Scientist: The target is UPF0262 protein DA69_07860, and a nanobody is modelled against a mostly helical site on it.

Target sequence: MSATHKLTAIEIDNASLPAATAEIEHERRVAIFDLVEQNRFVPEGAAGGPYALKLSSQDNRLAFEITGPDFSRTHVLSLTPMKTVIRDYGLICESYYEALRGSSPSQIESVDMGRRGLHNEGAALLKARLEGKVEMDQETARRLFTLVCALYRRG

Starting nanobody: QVQLVESGGGLVRPGGSLRLSCAASGSVSLFLDMGWYRQAPGKQRELVARIVDEDDTGYADSVKGRFTISRDNAKNAVYLQMNSLKPEDTAVYYCNAQRSPWSYDGYWGQGTQVTVSS

In silico complex, binder last:
């Protein structure tokens, strides 16, 4: 039987994060649900999954605690190189939401293009930061970047 | 696993009409927004229309007044009524759905071909 290289569970260490508003908690749950539903997640040195991921944060560092069959690894990443893209993605997502509500077709086209670009940039940066630690396809990296943004969103 | 399935594409003469449908299966919750994109050969995929909730719609300038997007939340489906079709509307049309504006990487269908030709 082939093992699957996928995340099946994601937990956030809420004690390590600022208290979240109800809206932020919802966005975190959505991001986790979407990532778990479909992903390819291949930790370096693992024979196979499935995997569980626990995320915790301290002082602009994000710890990725990965567990699987006969596998356990923690990676700690500084988020300092990602601060600008995380902020800008949050801002353009707010603009996208406002454009949708306002029914502004030209604004929607422009903001959607920008949102896609920033999301791709953030995903690529996160994927590069995990190079040699975890291999992910592009869609998994995008969804993980969304979750990271949700962890650091300020209400 | 969520799947989006498009239907309603086909061959139509200029000035004709088509109605595209996209239904989500395998999902247990409603999507915040749903929409249609299209990609013509040799071009980038472009936004055609999006709908948030029942009423908040947006359209690309090239289709405004000719295309109408709507949704049926009971069926978790989105529709695109395309009128006054032009050869320039020829493309593969893709359905997209997201649960949150913060999660752009949502779900995509496989596409349905629309061909407008004399």
């Amino acid at each position: 039987m082939s093992a699957t290289h996928k995340l099946t569970a994601i937990e956030i260490d809420n004690a390590s994060l600022p208290a979240a508003t109800a809206e932020i908690e919802h966005e975190r749950r959505v991001a986790i649900f979407d990532l778990v539903e479909q992903n390819r997640f291949v930790p370096e040195g693992a024979a196979g999954g499935p995997y569980a991921l626990k995320l915790s944060s301290q002082d602009n560092r994000l710890a990725f605690e990965i567990t699987g069959p006969d596998f356990s690894r923690t990676h700690v990443l500084s988020l300092t190189p990602m601060k600008t893209v995380i902020r800008d993605y949050g801002l353009i997502c707010e603009s996208y939401y406002e454009a949708l509500r306002g029914s502004s077709p030209s604004q929607i086209e422009s903001v959607d293009m920008g949102r896609r670009g920033l999301h791709n940039e953030g995903a690529a940066l996160l994927k590069a930061r995990l190079e040699g630690k975890v291999e992910m396809d592009q869609e998994t990296a995008r969804r993980l970047f969304t979750l990271v943004c949700a962890l650091y969103r300020r209400g | 696993q969520v799947q989006l399935v498009e239907s309603g594409g086909g061959l139509v003469r200029p000035g004709g009409s088509l109605r595209l449908s996209c239904a989500a299966s395998g999902s247990v919750s409603l999507f915040l927004d749903m929409g249609w994109y299209r990609q013509a050969p040799g071009k980038q995929r472009e936004l055609v229309a999006r709908i948030v909730d029942e009423d908040d719609t947006g359209y690309a300038d090239s289709v405004k007044g000719r295309f109408t997007i709507s949704r049926d939340n009971a069926k978790n489906a989105v529709y695109l009524q395309m009128n006054s079709l032009k050869p320039e509307d020829t493309a593969v049309y893709y359905c997209n759905a997201q649960r949150s504006p913060w999660s752009y990487d949502g779900y995509w269908g496989q596409g349905t071909q629309v061909t407008v030709s004399s």

Colleague: All structures and binding outcomes here are computed predictions, not measurements. Numbering is sequential along each chain, not an antibody scheme. Mutations are in the nanobody, and each variant is compared with the reference, the best design so far.

Scientist: Would Asp56→Thr + Trp102→Phe help or hurt the interaction?

Colleague: Neither, the predictions say. In CDR2, threonine still rests against target Arg101. In CDR3, phenylalanine keeps most of tryptophan's packing but loses the backbone hydrogen bond to target Tyr89. The start remains the reference.

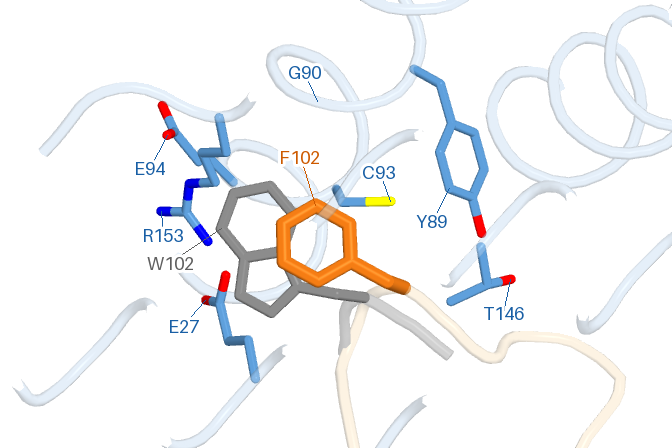
Trp102→Phe, with the old side chain gray, the new one orange, and target residues including Glu27, Tyr89 and Cys93 blue. The close-ups each come from a single predicted structure, whose polar contacts are dashed; the text goes by what most predictions agree on, which may be fewer bonds.

Scientist: Arg50→His + Pro101→Gly + Asp105→Tyr would impair recognition. True?

Colleague: True, predicted binding worsens, so we drop it. In the reference, these positions touch target residues including Tyr96, Tyr97 and Arg142, respectively. The variant cannot be placed reliably, and no single mutation can be blamed.

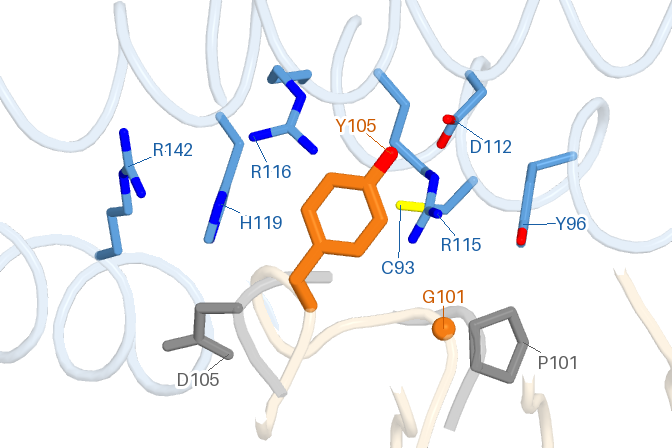
Asp105→Tyr and Pro101→Gly overlaid on the earlier pose, with target Tyr96, Arg115 and Arg142.

Scientist: Does Ser100→Phe improve complementarity?

Colleague: No, modelled binding worsens, and serine stays. It hydrogen-bonds from CDR3 to target Glu27. A bulky ring may not fit there, but the variant's placement is too uncertain to tell.

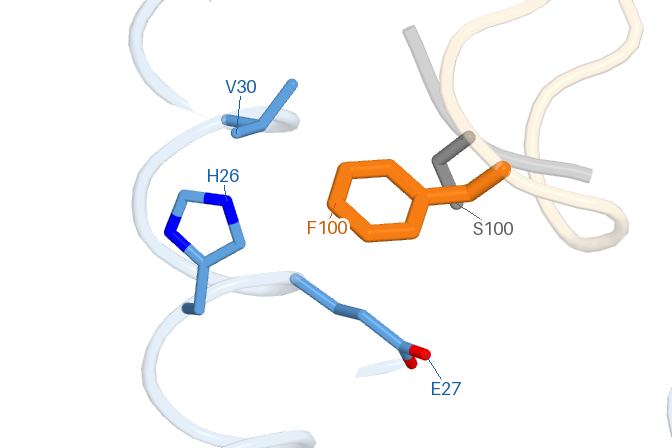
Ser100→Phe with target His26, Glu27 and Val30.

Scientist: Pick the word for binding with Arg50→Met + Pro101→Trp + Tyr107→Arg: stronger or weaker?

Colleague: Neither; it is predicted to be about equal, so the reference holds. Hydrogen bonds to target Tyr96 and Asp34 disappear and the nanobody shifts. Tryptophan settles against target Cys93, Glu94 and Arg153, perhaps compensating.

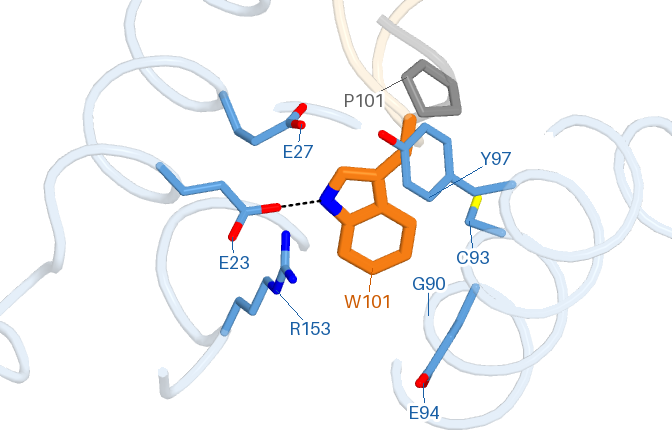
Pro101→Trp with target Cys93, Glu94 and Arg153.

Scientist: Would Trp102→Leu help or hurt?

Colleague: It is predicted to help greatly, and this becomes the reference. Leucine keeps the backbone hydrogen bond to target Tyr89 and trades contact with target Glu94 and Arg153 for packing against Tyr89, Cys149 and Ala150. Since phenylalanine brings no gain in its paired variant, leucine's branched shape may fit this largely nonpolar recess better than a flat ring.

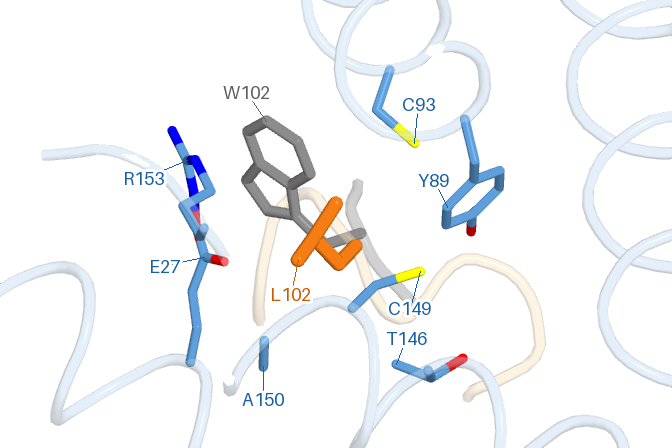
Trp102→Leu with target Tyr89, Cys93, Cys149 and Ala150.

Scientist: Pro101→Gly + Ser103→Ile would impair recognition. True?

Colleague: True, severely in the predictions, so neither is kept. Proline's packing against target Tyr97 goes, isoleucine meets target Val30, and the nanobody shifts. Glycine may loosen a loop that proline braces, though its effect is not isolated.

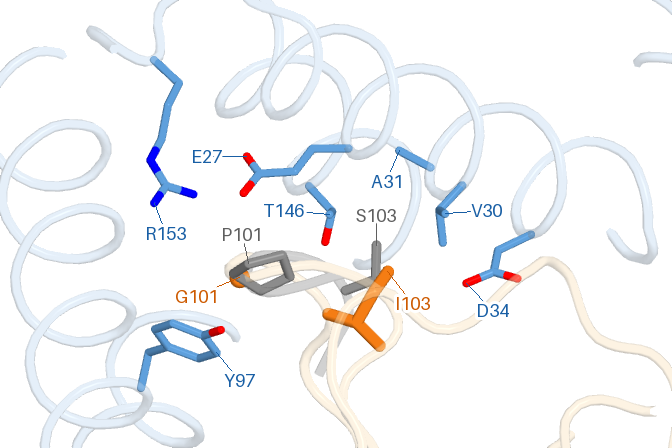
Ser103→Ile and Pro101→Gly with target Glu27, Val30 and Tyr97.

Scientist: Does Ser103→Arg + Tyr104→Trp improve complementarity?

Colleague: No, computed binding is about unchanged, and the reference stays. Where serine only grazes the surface, arginine forms a salt bridge with target Asp34, while tryptophan hydrogen-bonds to target His119. Repulsion between the new arginine and nearby target Arg143 may offset those gains.

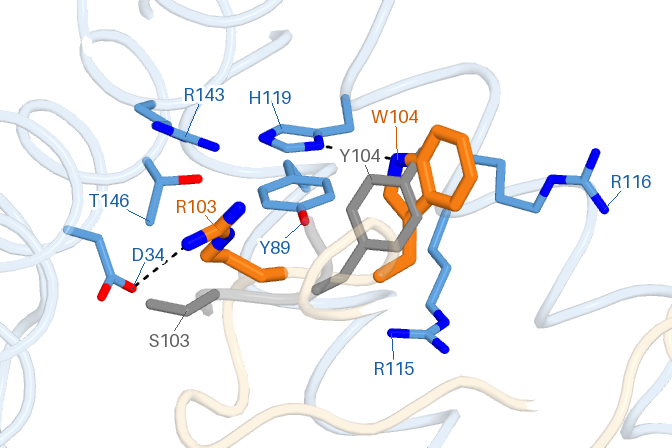
Tyr104→Trp and Ser103→Arg with target Asp34, His119 and Arg143.

Scientist: Stronger or weaker with Ser103→Gln + Tyr104→Gln?

Colleague: Stronger, by prediction, making it the reference. Gln103 hydrogen-bonds to target Asp34 and, through its backbone, to target Arg115. Gln104 keeps tyrosine's packing partners and adds a hydrogen bond to target Arg142. Neutral amides plausibly suit this patch of mixed charges, but the credit belongs to the pair.

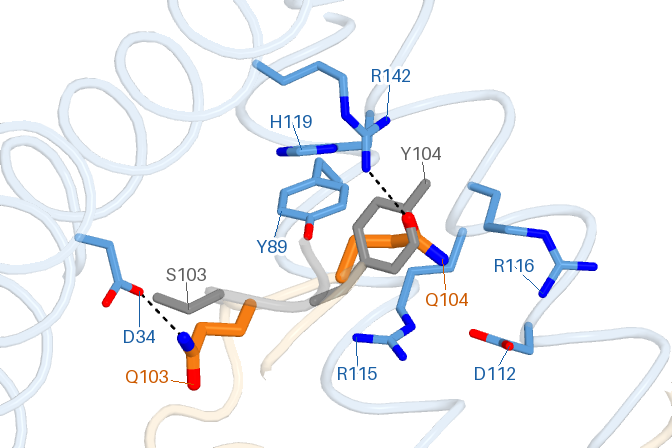
Tyr104→Gln and Ser103→Gln with target Asp34, Arg115 and Arg142.

Scientist: Would Leu30→Ser + Asp53→Asn help or hurt?

Colleague: Hurt, in the model, so we set it aside. Position 30, in CDR1, makes no lasting contact either way. Position 53, in CDR2, loses its faint touch on target Arg101, and nanobody Arg50 loses its hydrogen bond to target Tyr96. Removing a negative charge near arginine may be the cost.

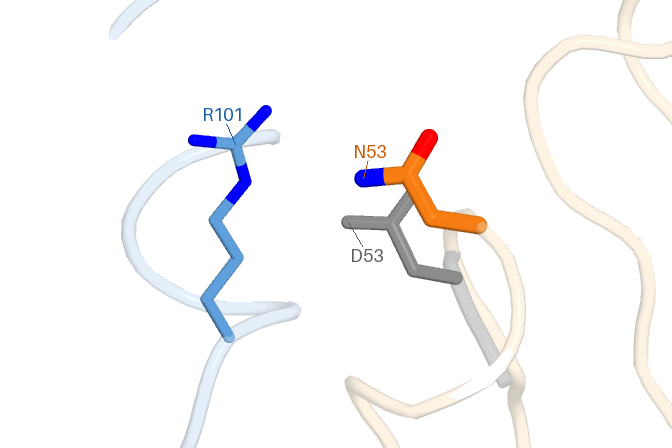
Asp53→Asn with target Arg101.

Scientist: Asp56→Thr alone would impair recognition. True?

Colleague: Not true; predicted recognition stays steady, as does the reference. Threonine gives up a salt bridge with target Arg101 but still lies against it, suggesting that this bridge is dispensable.

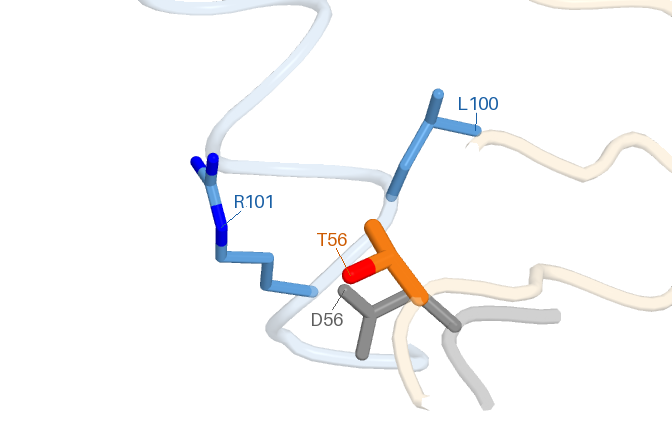
Asp56→Thr with target Leu100 and Arg101.

Scientist: Does Leu30→Ser + Asp33→Phe + Asp56→Thr improve complementarity?

Colleague: Yes, predicted binding improves, and all three enter the reference. In CDR1, Phe33 gives up aspartate's hydrogen bond to target Tyr97 and offers target Leu100 a nonpolar partner. Ser30 brushes target His26, and Thr56 stays against target Arg101. Nanobody Arg50 switches its hydrogen bonding from target Tyr96 to the backbone of target Leu100 and Ser103. Phenylalanine is a plausible contributor, but this variant does not isolate it.

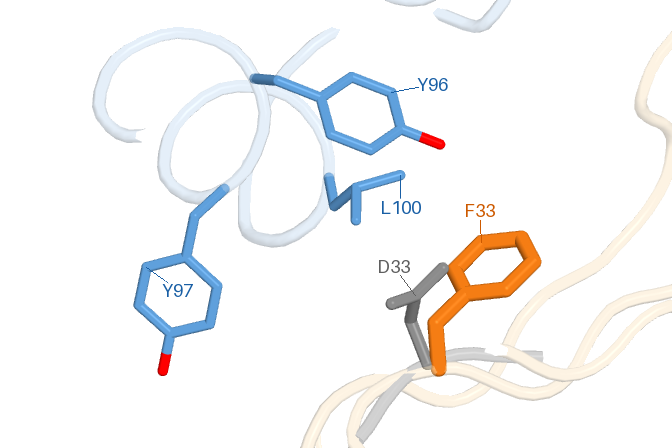
Asp33→Phe with target Tyr96, Tyr97 and Leu100.

Scientist: Which word fits binding with Phe33→Glu + Ser100→Ile + Pro101→Ser: stronger or weaker?

Colleague: Much weaker, as computed, so it is discarded. With no dependable pose, the reason is a guess: it puts charge where phenylalanine meets target Leu100, adds bulk near target Glu27, and removes the proline lying against target Cys93 and Tyr97.

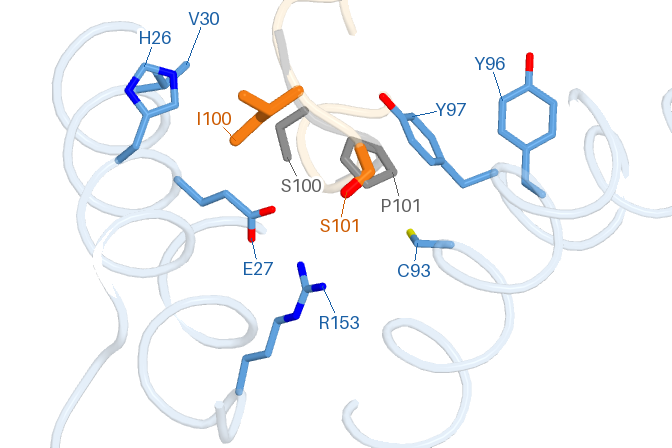
Pro101→Ser and Ser100→Ile with target Glu27, Cys93 and Tyr97.

Scientist: Would Gly58→Val + Arg99→Leu + Gln104→Trp help or hurt?

Colleague: It is expected to hurt, and is not kept. Val58 hardly reaches target Leu100, and Leu99 lacks arginine's backbone hydrogen bond to target His26. Trp104 packs broadly but loses glutamine's side-chain hydrogen bonds to target Arg116, His119 and Asn120. Nanobody Arg50 also releases the target backbone. The added packing apparently cannot repay these polar losses.

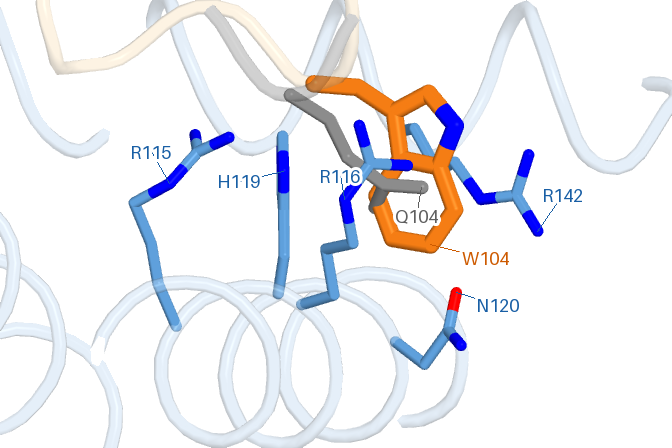
Gln104→Trp with target Arg116, His119 and Asn120.

Scientist: Asp53→Thr would impair recognition. True?

Colleague: True, and the predicted loss is large, so aspartate stays. In this reference it hydrogen-bonds to target Tyr97 and forms a salt bridge with target Arg101. Threonine only skims both. Together with the asparagine variant, this suggests the negative charge matters.

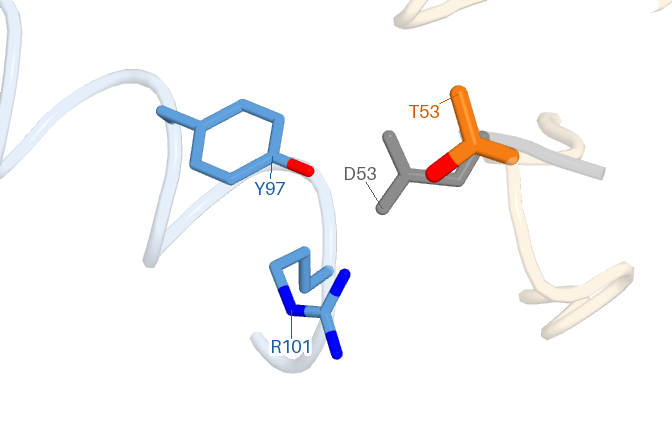
Asp53→Thr with target Tyr97 and Arg101.

Scientist: Does Gln98→Ile improve complementarity?

Colleague: No, modelled binding worsens, and this CDR3 glutamine stays. Isoleucine still touches target Tyr96, but its side chain cannot hydrogen-bond to it. Nanobody Leu102 also loses a backbone hydrogen bond to target Thr146, so the disturbance may spread along the loop.

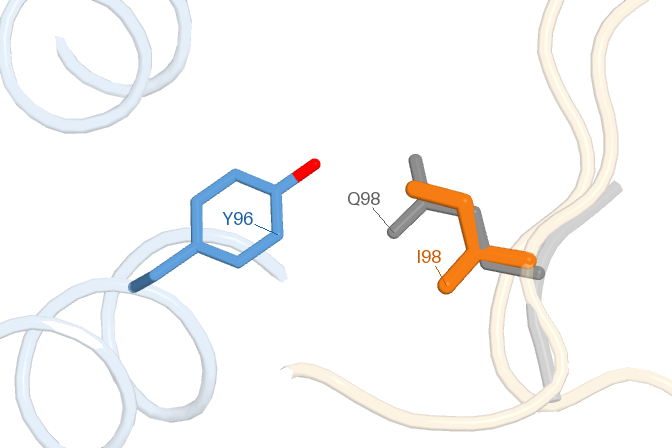
Gln98→Ile with target Tyr96.

Scientist: Which design is best overall?

Colleague: The one carrying Leu30→Ser + Asp33→Phe + Asp56→Thr + Trp102→Leu + Ser103→Gln + Tyr104→Gln. It is predicted to bind far better than the start, with a confidently modelled interface.

Final nanobody: QVQLVESGGGLVRPGGSLRLSCAASGSVSSFLFMGWYRQAPGKQRELVARIVDEDTTGYADSVKGRFTISRDNAKNAVYLQMNSLKPEDTAVYYCNAQRSPLQQDGYWGQGTQVTVSS

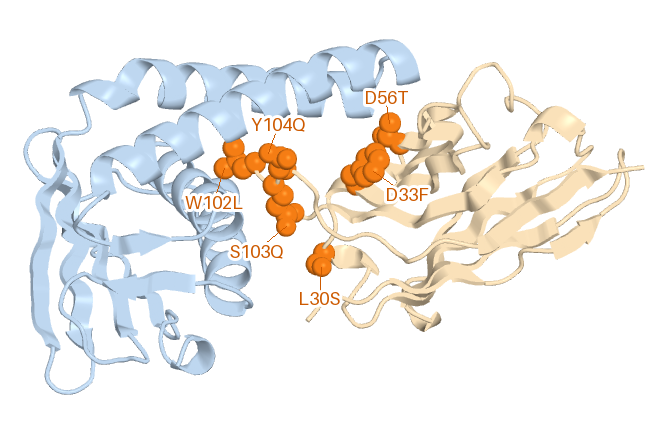
The final complex, with the target pale blue, the nanobody pale orange, and side chains that differ from the start as orange spheres.

Scientist: So what does this target want from a binder?

Colleague: In CDR3, the predictions favor leucine at 102, against target Tyr89, Cys93 and Ala150, with Pro101 beside it. They favor neutral, hydrogen-bonding glutamines at 98, 103 and 104, facing target Tyr96, Asp34 and His119. Elsewhere they favor a negative charge at 53 for target Tyr97 and Arg101, and probably a nonpolar side chain at 33 for target Leu100. Position 56 accepts aspartate or threonine.

They argue against neutralizing Asp53, putting bulk at nanobody position 100, or swapping Gln98 for a nonpolar residue. Glycine or serine at 101 also looks risky, though that evidence comes only from combined mutations.